# Engineering a nanobody against the phenol 2-monooxygenase component DmpM

Target, DmpM from Pseudomonas sp.: SSLVYIAFQDNDNARYVVEAIIQDNPHAVVQHHPAMIRIEAEKRLEIRRETVEENLGRAWDVQEMLVDVITIGGNVDEDDDRFVLEWKN

Starting nanobody: EVQLVESGGGLVQPGGSLRLSCAASGFTLNSYVMSWVRQAPGKGLEWIGRIITPRFTQYNPSLQSLVTISRDNSKNTLYLQMNSLRAEDTATYYCARPSEDGFDFGYWGQGTTVTVSS

Here is the predicted structure of the unmutated complex.
């Protein structure tokens, strides 16, 4: 499968991150489950610090979301400004 | 085929240290959350910790001063460093990867046994 995915515990902070992911990844599909929000996309998802900070209304570190992550699938490429999941062959 | 193989277990004296390995095949470790869990004889599973990215690990609070999880992506191998070992650390140690849906650990190794003599 060429789908990348990330799933979060369903809490208030995770919801702000999920909203930012939807804004920056229009091809992504969101699935709501009890206590979990799963996001999938073909090939690539990008989570941008700037968009999350805009939604939260405060400074935010990409590492902060990882506390709420349940699972991921995809090669991780990250820096201080973004967290990217993509499949490389 | 996804496969996880733990190694590095054995007999160790109290106060000693040991590094366990988990060799992965059929997938790239860097693409998934990876966990270490253990099971002492006659006991349930105890979560040790997980690594999400090269720079982000989480640990069981009761063990965090004693353990370190790392990985070597060039060898596709996960590690568990254990220090100041005690008799209560005697267990079979497993590495695990979550299932794709995220509801359970869908992939497990066969485990490696650590015995801390008392």
């Amino acid at each position: 499968s060429s789908l990348v995915y990330i799933a979060f515990q369903d809490n208030d902070n995770a919801r702000y991150v999920v909203e930012a992911i939807i804004q920056d990844n229009p091809h992504a599909v969101v699935q709501h489950h009890p206590a979990m929000i799963r996001i999938e996309a073909e090939k690539r998802l990008e989570i941008r610090r700037e968009t999350v900070e805009e939604n939260l209304g405060r400074a935010w570190d990409v590492q902060e979301m990882l506390v709420d992550v349940i699972t991921i699938g995809g090669n991780v490429d990250e820096d201080d400004d973004r967290f990217v999941l993509e499949w490389k062959n | 085929e996804v496969q996880l193989v733990e190694s590095g277990g054995g007999l160790v004296q109290p106060g000693g240290s040991l590094r366990l390995s988990c060799a992965a095949s059929g997938f790239t470790l860097n693409s998934y959350v990876m966990s270490w869990v253990r099971q002492a004889p006659g006991k349930g599973l105890e979560w040790i910790g997980r690594i999400i990215t090269p720079r982000f690990t989480q640990y069981n609070p009761s063990l965090q001063s004693l353990v370190t999880i790392s990985r070597d992506n060039s060898k596709n191998t996960l590690y568990l460093q254990m220090n100041s070992l005690r008799a209560e650390d005697t267990a079979t140690y497993y590495c695990a990867r979550p299932s794709e849906d995220g509801f359970d650990f869908g992939y497990w190794g066969q485990g490696t046994t650590v015995t801390v003599s008392s």

The site consists mainly of target strands, with a helical edge at Gln63, Leu66 and Val67. The nanobody's first binding loop, CDR1, lies against target Thr71, Gly74, Asn75 and Trp87. CDR2 covers the helix and target Glu78, while CDR3 reaches target Tyr5, His33, Met36 and Arg38. All structures and binding outcomes here are computed, and none has been measured. Every mutation is in the nanobody, and each trial starts from the best design so far, called the incumbent.

Trial 1. Changing aspartate 104 to tyrosine does not alter predicted binding. Neither side chain at this CDR3 position keeps a steady contact with the target, which may explain why exchanging a charge for a ring matters so little. The starting design remains the incumbent.

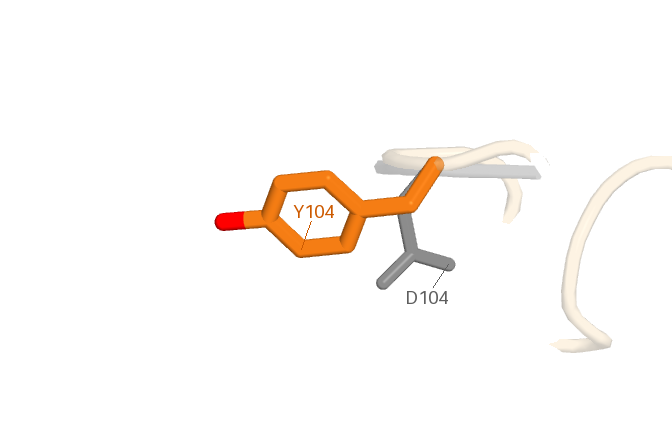
Aspartate 104 to tyrosine, with the old side chain gray and the new one orange; target residues, otherwise blue, are too distant to appear. Throughout, dashed lines are the polar contacts of just the one model drawn; a bond that most other predictions lack is treated as absent in the text.

Trial 2. If phenylalanine 103 is changed to leucine, the nanobody is expected to bind about as strongly. The CDR3 ring rests against target His33 and Met36, whereas leucine keeps only Met36. A smaller hydrophobic side chain seems sufficient, but the mutation is not carried forward.

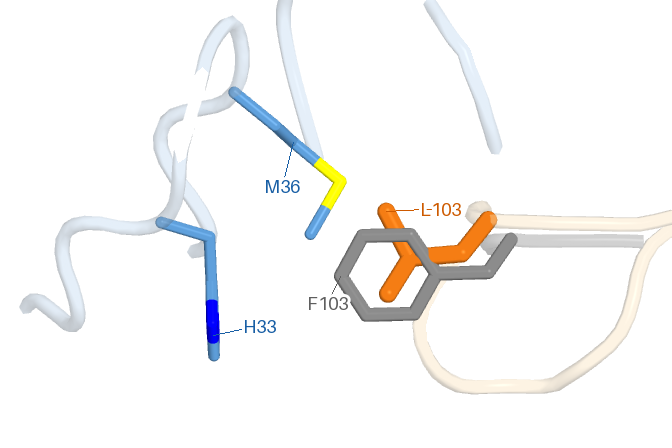
Phenylalanine 103 to leucine, with target His33 and Met36.

Trial 3. Once asparagine 30 is changed to isoleucine, the modelled interaction is undermined. In CDR1, asparagine grazes target Gly74 and Val76, while isoleucine finds no lasting partner. Contacts also shift in CDR2, so the branched side chain may disturb how the loops sit. Asparagine stays.

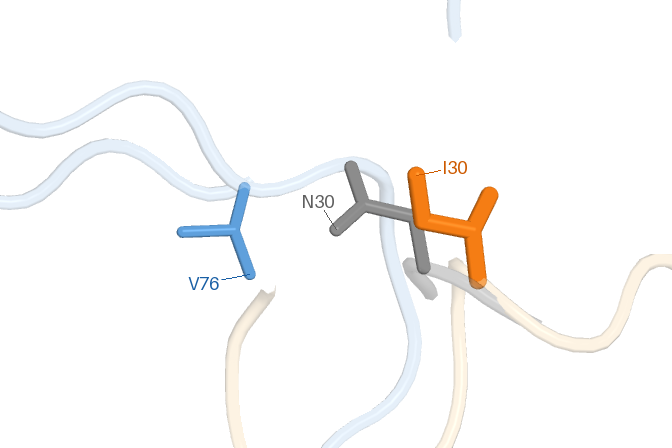
Asparagine 30 to isoleucine, with target Val76.

Trial 4. With serine 31 to alanine, isoleucine 52 to valine, phenylalanine 103 to leucine and glycine 106 to tyrosine, predicted binding comes out stronger than the incumbent's. In CDR1, Ala31 keeps the backbone hydrogen bond to target Gly74 and packs against target Asn75, to which serine had hydrogen-bonded. In CDR2, Val52 contacts target Val69 instead of Leu66. In CDR3, Leu103 retains both of phenylalanine's partners, and position 106 still has none. This trial alone cannot divide the credit, and all four mutations enter the incumbent.

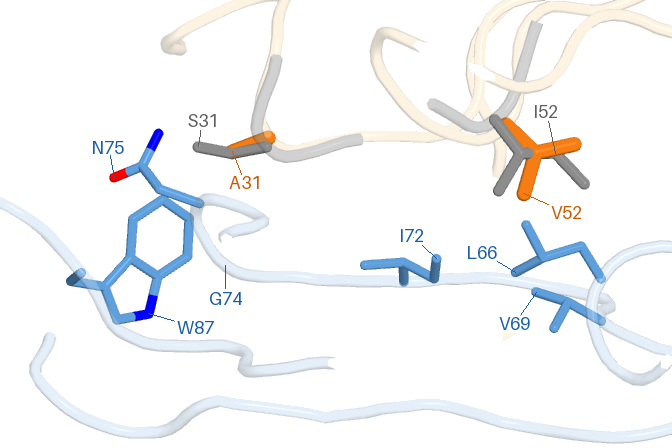
Serine 31 to alanine and isoleucine 52 to valine, with target Leu66, Val69, Gly74, Asn75 and Trp87.

Trial 5. The proline 98 to alanine variant is predicted to be a weaker binder than the incumbent. Proline sits against target Thr71, which alanine scarcely reaches, and the hydrogen bonds from nanobody Asn30 to target Asn75 and nanobody Thr53 to target Glu78 disappear. The ring probably both supplies packing and shapes CDR3, and it is retained.

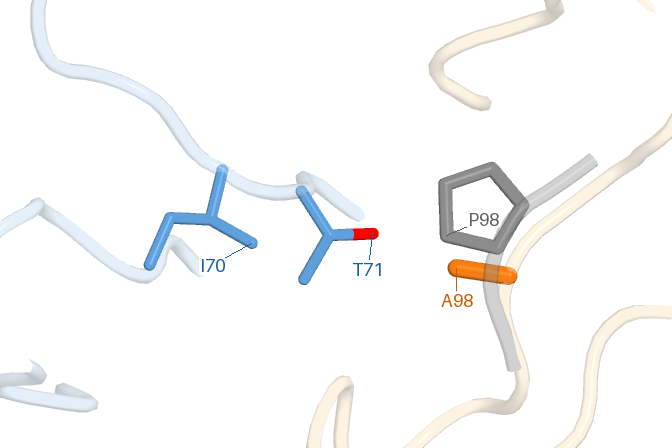
Proline 98 to alanine, with target Ile70 and Thr71.

Trial 6. Introduced into the incumbent, proline 54 to methionine impairs computed binding. Proline lightly touches target Val76, but methionine makes no stable contact, and nanobody Thr53 also loses its hold on Val76. Proline stays, its rigidity perhaps positioning its CDR2 neighbour.

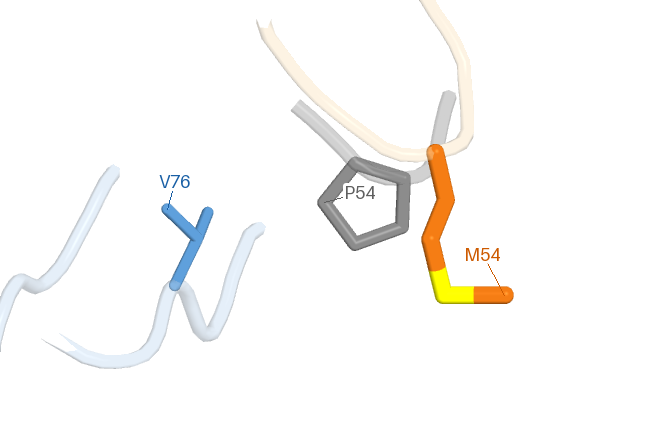
Proline 54 to methionine, with target Val76.

Trial 7. If alanine 31 is returned to serine, the nanobody is predicted to bind less strongly. Serine regains its hydrogen bond to target Asn75, but alanine's packing there is lost, as is the bond from nanobody Asn30. This reversal isolates Ala31, which is kept, as a useful part of trial 4. A methyl group may suit this spot better because a hydroxyl must shed water to bind.

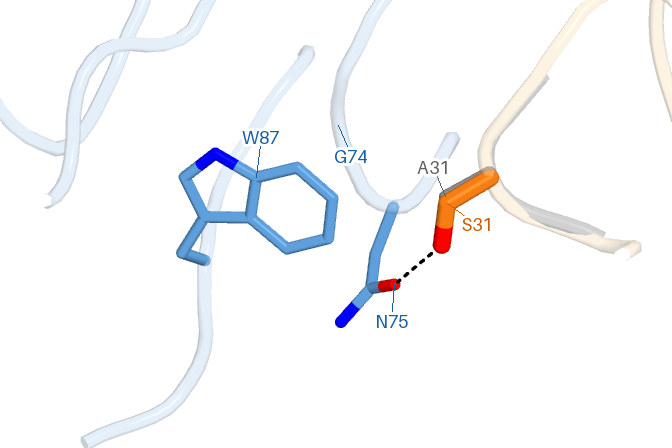
Alanine 31 to serine, with target Gly74, Asn75 and Trp87.

Trial 8. Once asparagine 30 is changed to histidine, the predicted interaction is about as strong as before. Asparagine's hydrogen bond to target Asn75 gives way to a glancing contact, so that bond appears dispensable. Together with trial 3, this suggests a preference for polar residues here, although the backgrounds differ. The incumbent stands.

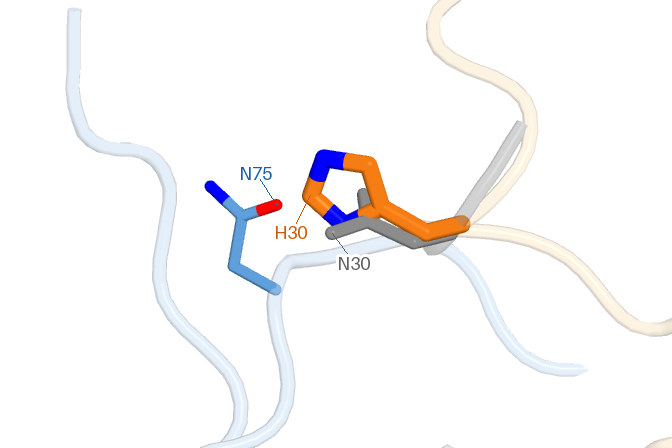
Asparagine 30 to histidine, with target Asn75.

Trial 9. With tyrosine 32 to histidine, modelled binding comes out stronger. Tyrosine leans on target Trp87, whereas histidine hydrogen-bonds to the backbone of target Ile72. Bonds also form from nanobody Arg50 to target Val67 and from nanobody Ser99 to target Thr71. The smaller polar ring seems to fit CDR1 better against the target strand, and His32 joins the incumbent.

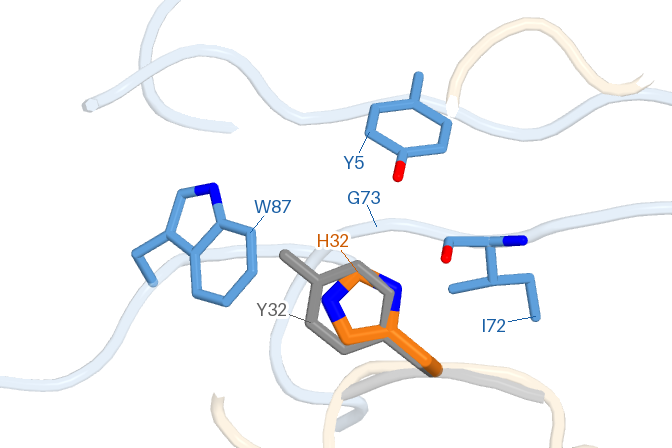
Tyrosine 32 to histidine, with target Tyr5, Ile72, Gly73 and Trp87.

Trial 10. The histidine 32 to asparagine variant is computed to be the weaker binder. Asparagine only brushes target Tyr5 and Ile72, without histidine's hydrogen bond, and nanobody Ala31 loses its backbone bond to target Gly74. Polarity alone appears insufficient without histidine's reach and shape, so His32 remains.

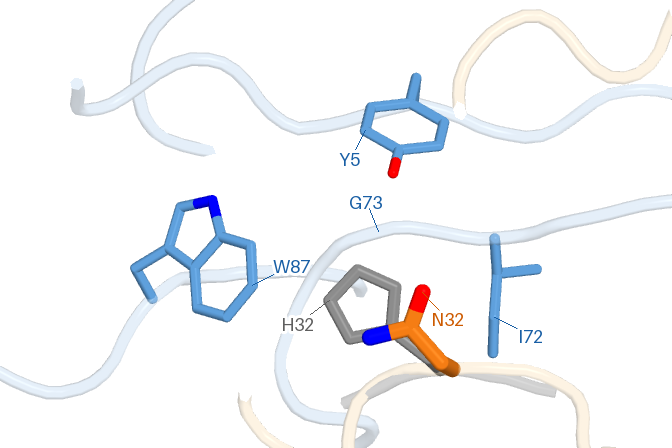
Histidine 32 to asparagine, with target Tyr5, Ile72, Gly73 and Trp87.

Trial 11. Introduced together, threonine 28 to serine, alanine 31 to serine, histidine 32 to tyrosine and aspartate 101 to glutamate impair predicted binding. Nanobody Ser28 loses a faint contact with target Asn75, and Glu101 in CDR3, like aspartate, only skims the surface. In CDR1, Ser31 again trades packing on target Asn75 for a hydrogen bond, while Tyr32 exchanges the bond to target Ile72 for contacts with Gly73 and Trp87. Trials 7 and 9 make these two reversals the likely causes. None of the four is kept.

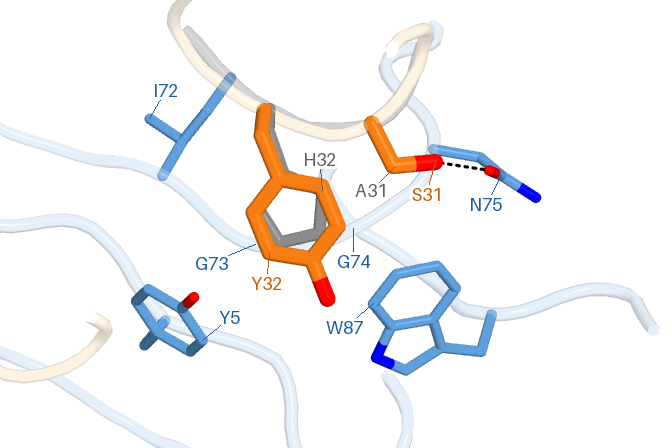
Alanine 31 to serine and histidine 32 to tyrosine, with target Ile72, Gly73, Gly74, Asn75 and Trp87.

Trial 12. If glutamate 100 is changed to phenylalanine, predicted binding is probably weaker. Both CDR3 residues contact target Tyr5 and bond through their backbone to target Arg38. The ring adds packing against target Leu3 and Arg38, but nanobody Thr53 and Ser99 lose hydrogen bonds. Removing a negative charge near the arginine may also carry a cost. Glutamate is retained.

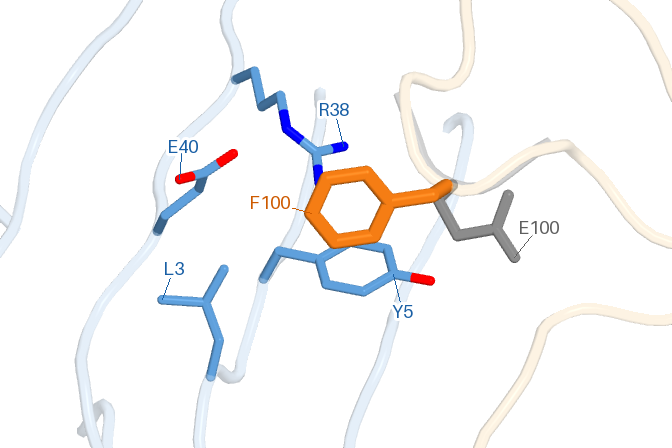
Glutamate 100 to phenylalanine, with target Leu3, Tyr5, Arg38 and Glu40.

Trial 13. Once aspartate 101 is changed to tryptophan, the modelled interaction is strengthened. Aspartate hardly engages target Met36, Arg38 and Thr71, whereas tryptophan lies against target His33, Met36 and Arg38 with no contacts lost elsewhere. Its broad ring plausibly covers strand surface that the short acid leaves exposed. Trp101 is carried forward.

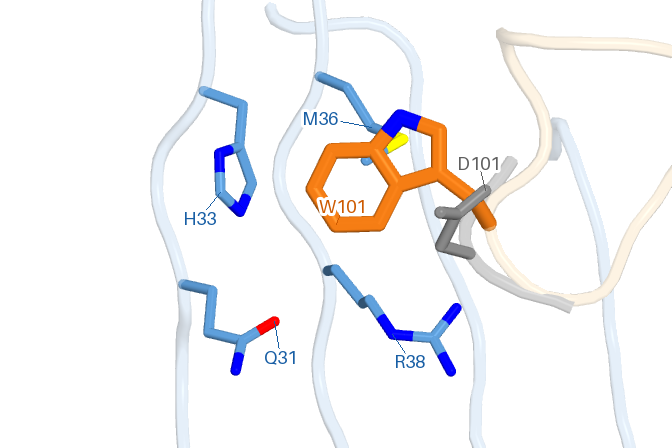
Aspartate 101 to tryptophan, with target Gln31, His33, Met36 and Arg38.

Trial 14. With threonine 28 to aspartate, predicted binding comes out slightly stronger. A marginal CDR1 contact with target Asn75 becomes a hydrogen bond, likely because the carboxylate is a good acceptor for the amide. The mutation is adopted.

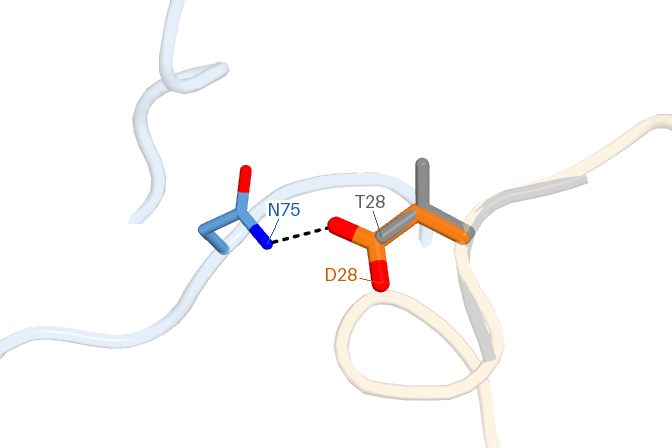
Threonine 28 to aspartate, with target Asn75.

The best design carries Asp28, Ala31, His32, Val52, Trp101, Leu103 and Tyr106. It is predicted to bind far better than the starting nanobody, and its interface is modelled with confidence.

Final nanobody: EVQLVESGGGLVQPGGSLRLSCAASGFDLNAHVMSWVRQAPGKGLEWIGRIVTPRFTQYNPSLQSLVTISRDNSKNTLYLQMNSLRAEDTATYYCARPSEWGLDFYYWGQGTTVTVSS

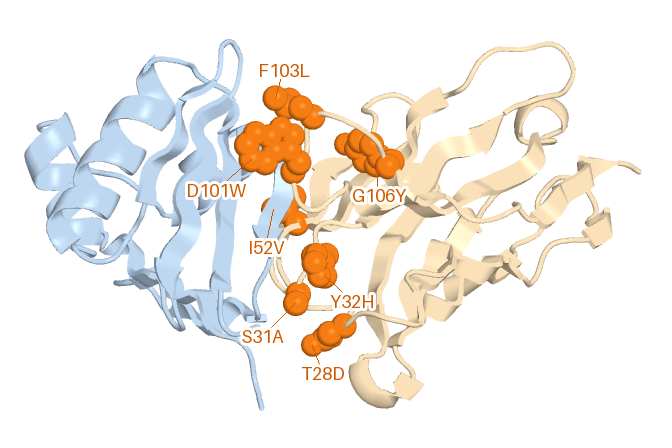
The final complex, with the target pale blue, the nanobody pale orange and side chains that differ from the start as orange spheres.

The predictions favor a CDR1 fitted closely to the target from Ile72 to Asn75: a small nonpolar alanine at nanobody position 31, a hydrogen-bonding histidine at 32 and, for a slight gain, aspartate at 28. In CDR3 they favor proline at 98, tryptophan at 101 over target His33 and Arg38, and probably glutamate at 100, which forms a salt bridge with that arginine in the final model. Either leucine or phenylalanine serves at 103. In CDR2, Arg50 bonds to the target backbone while Val52, Thr53 and Phe56 gather around target Leu66, although none of these four is tested alone.

The changes to avoid in the nanobody, by these predictions, are loss of proline at 54 or 98, isoleucine at 30, serine at 31, and tyrosine or asparagine at 32. Added bulk appears to help where it covers target surface and leaves the existing hydrogen bonds intact.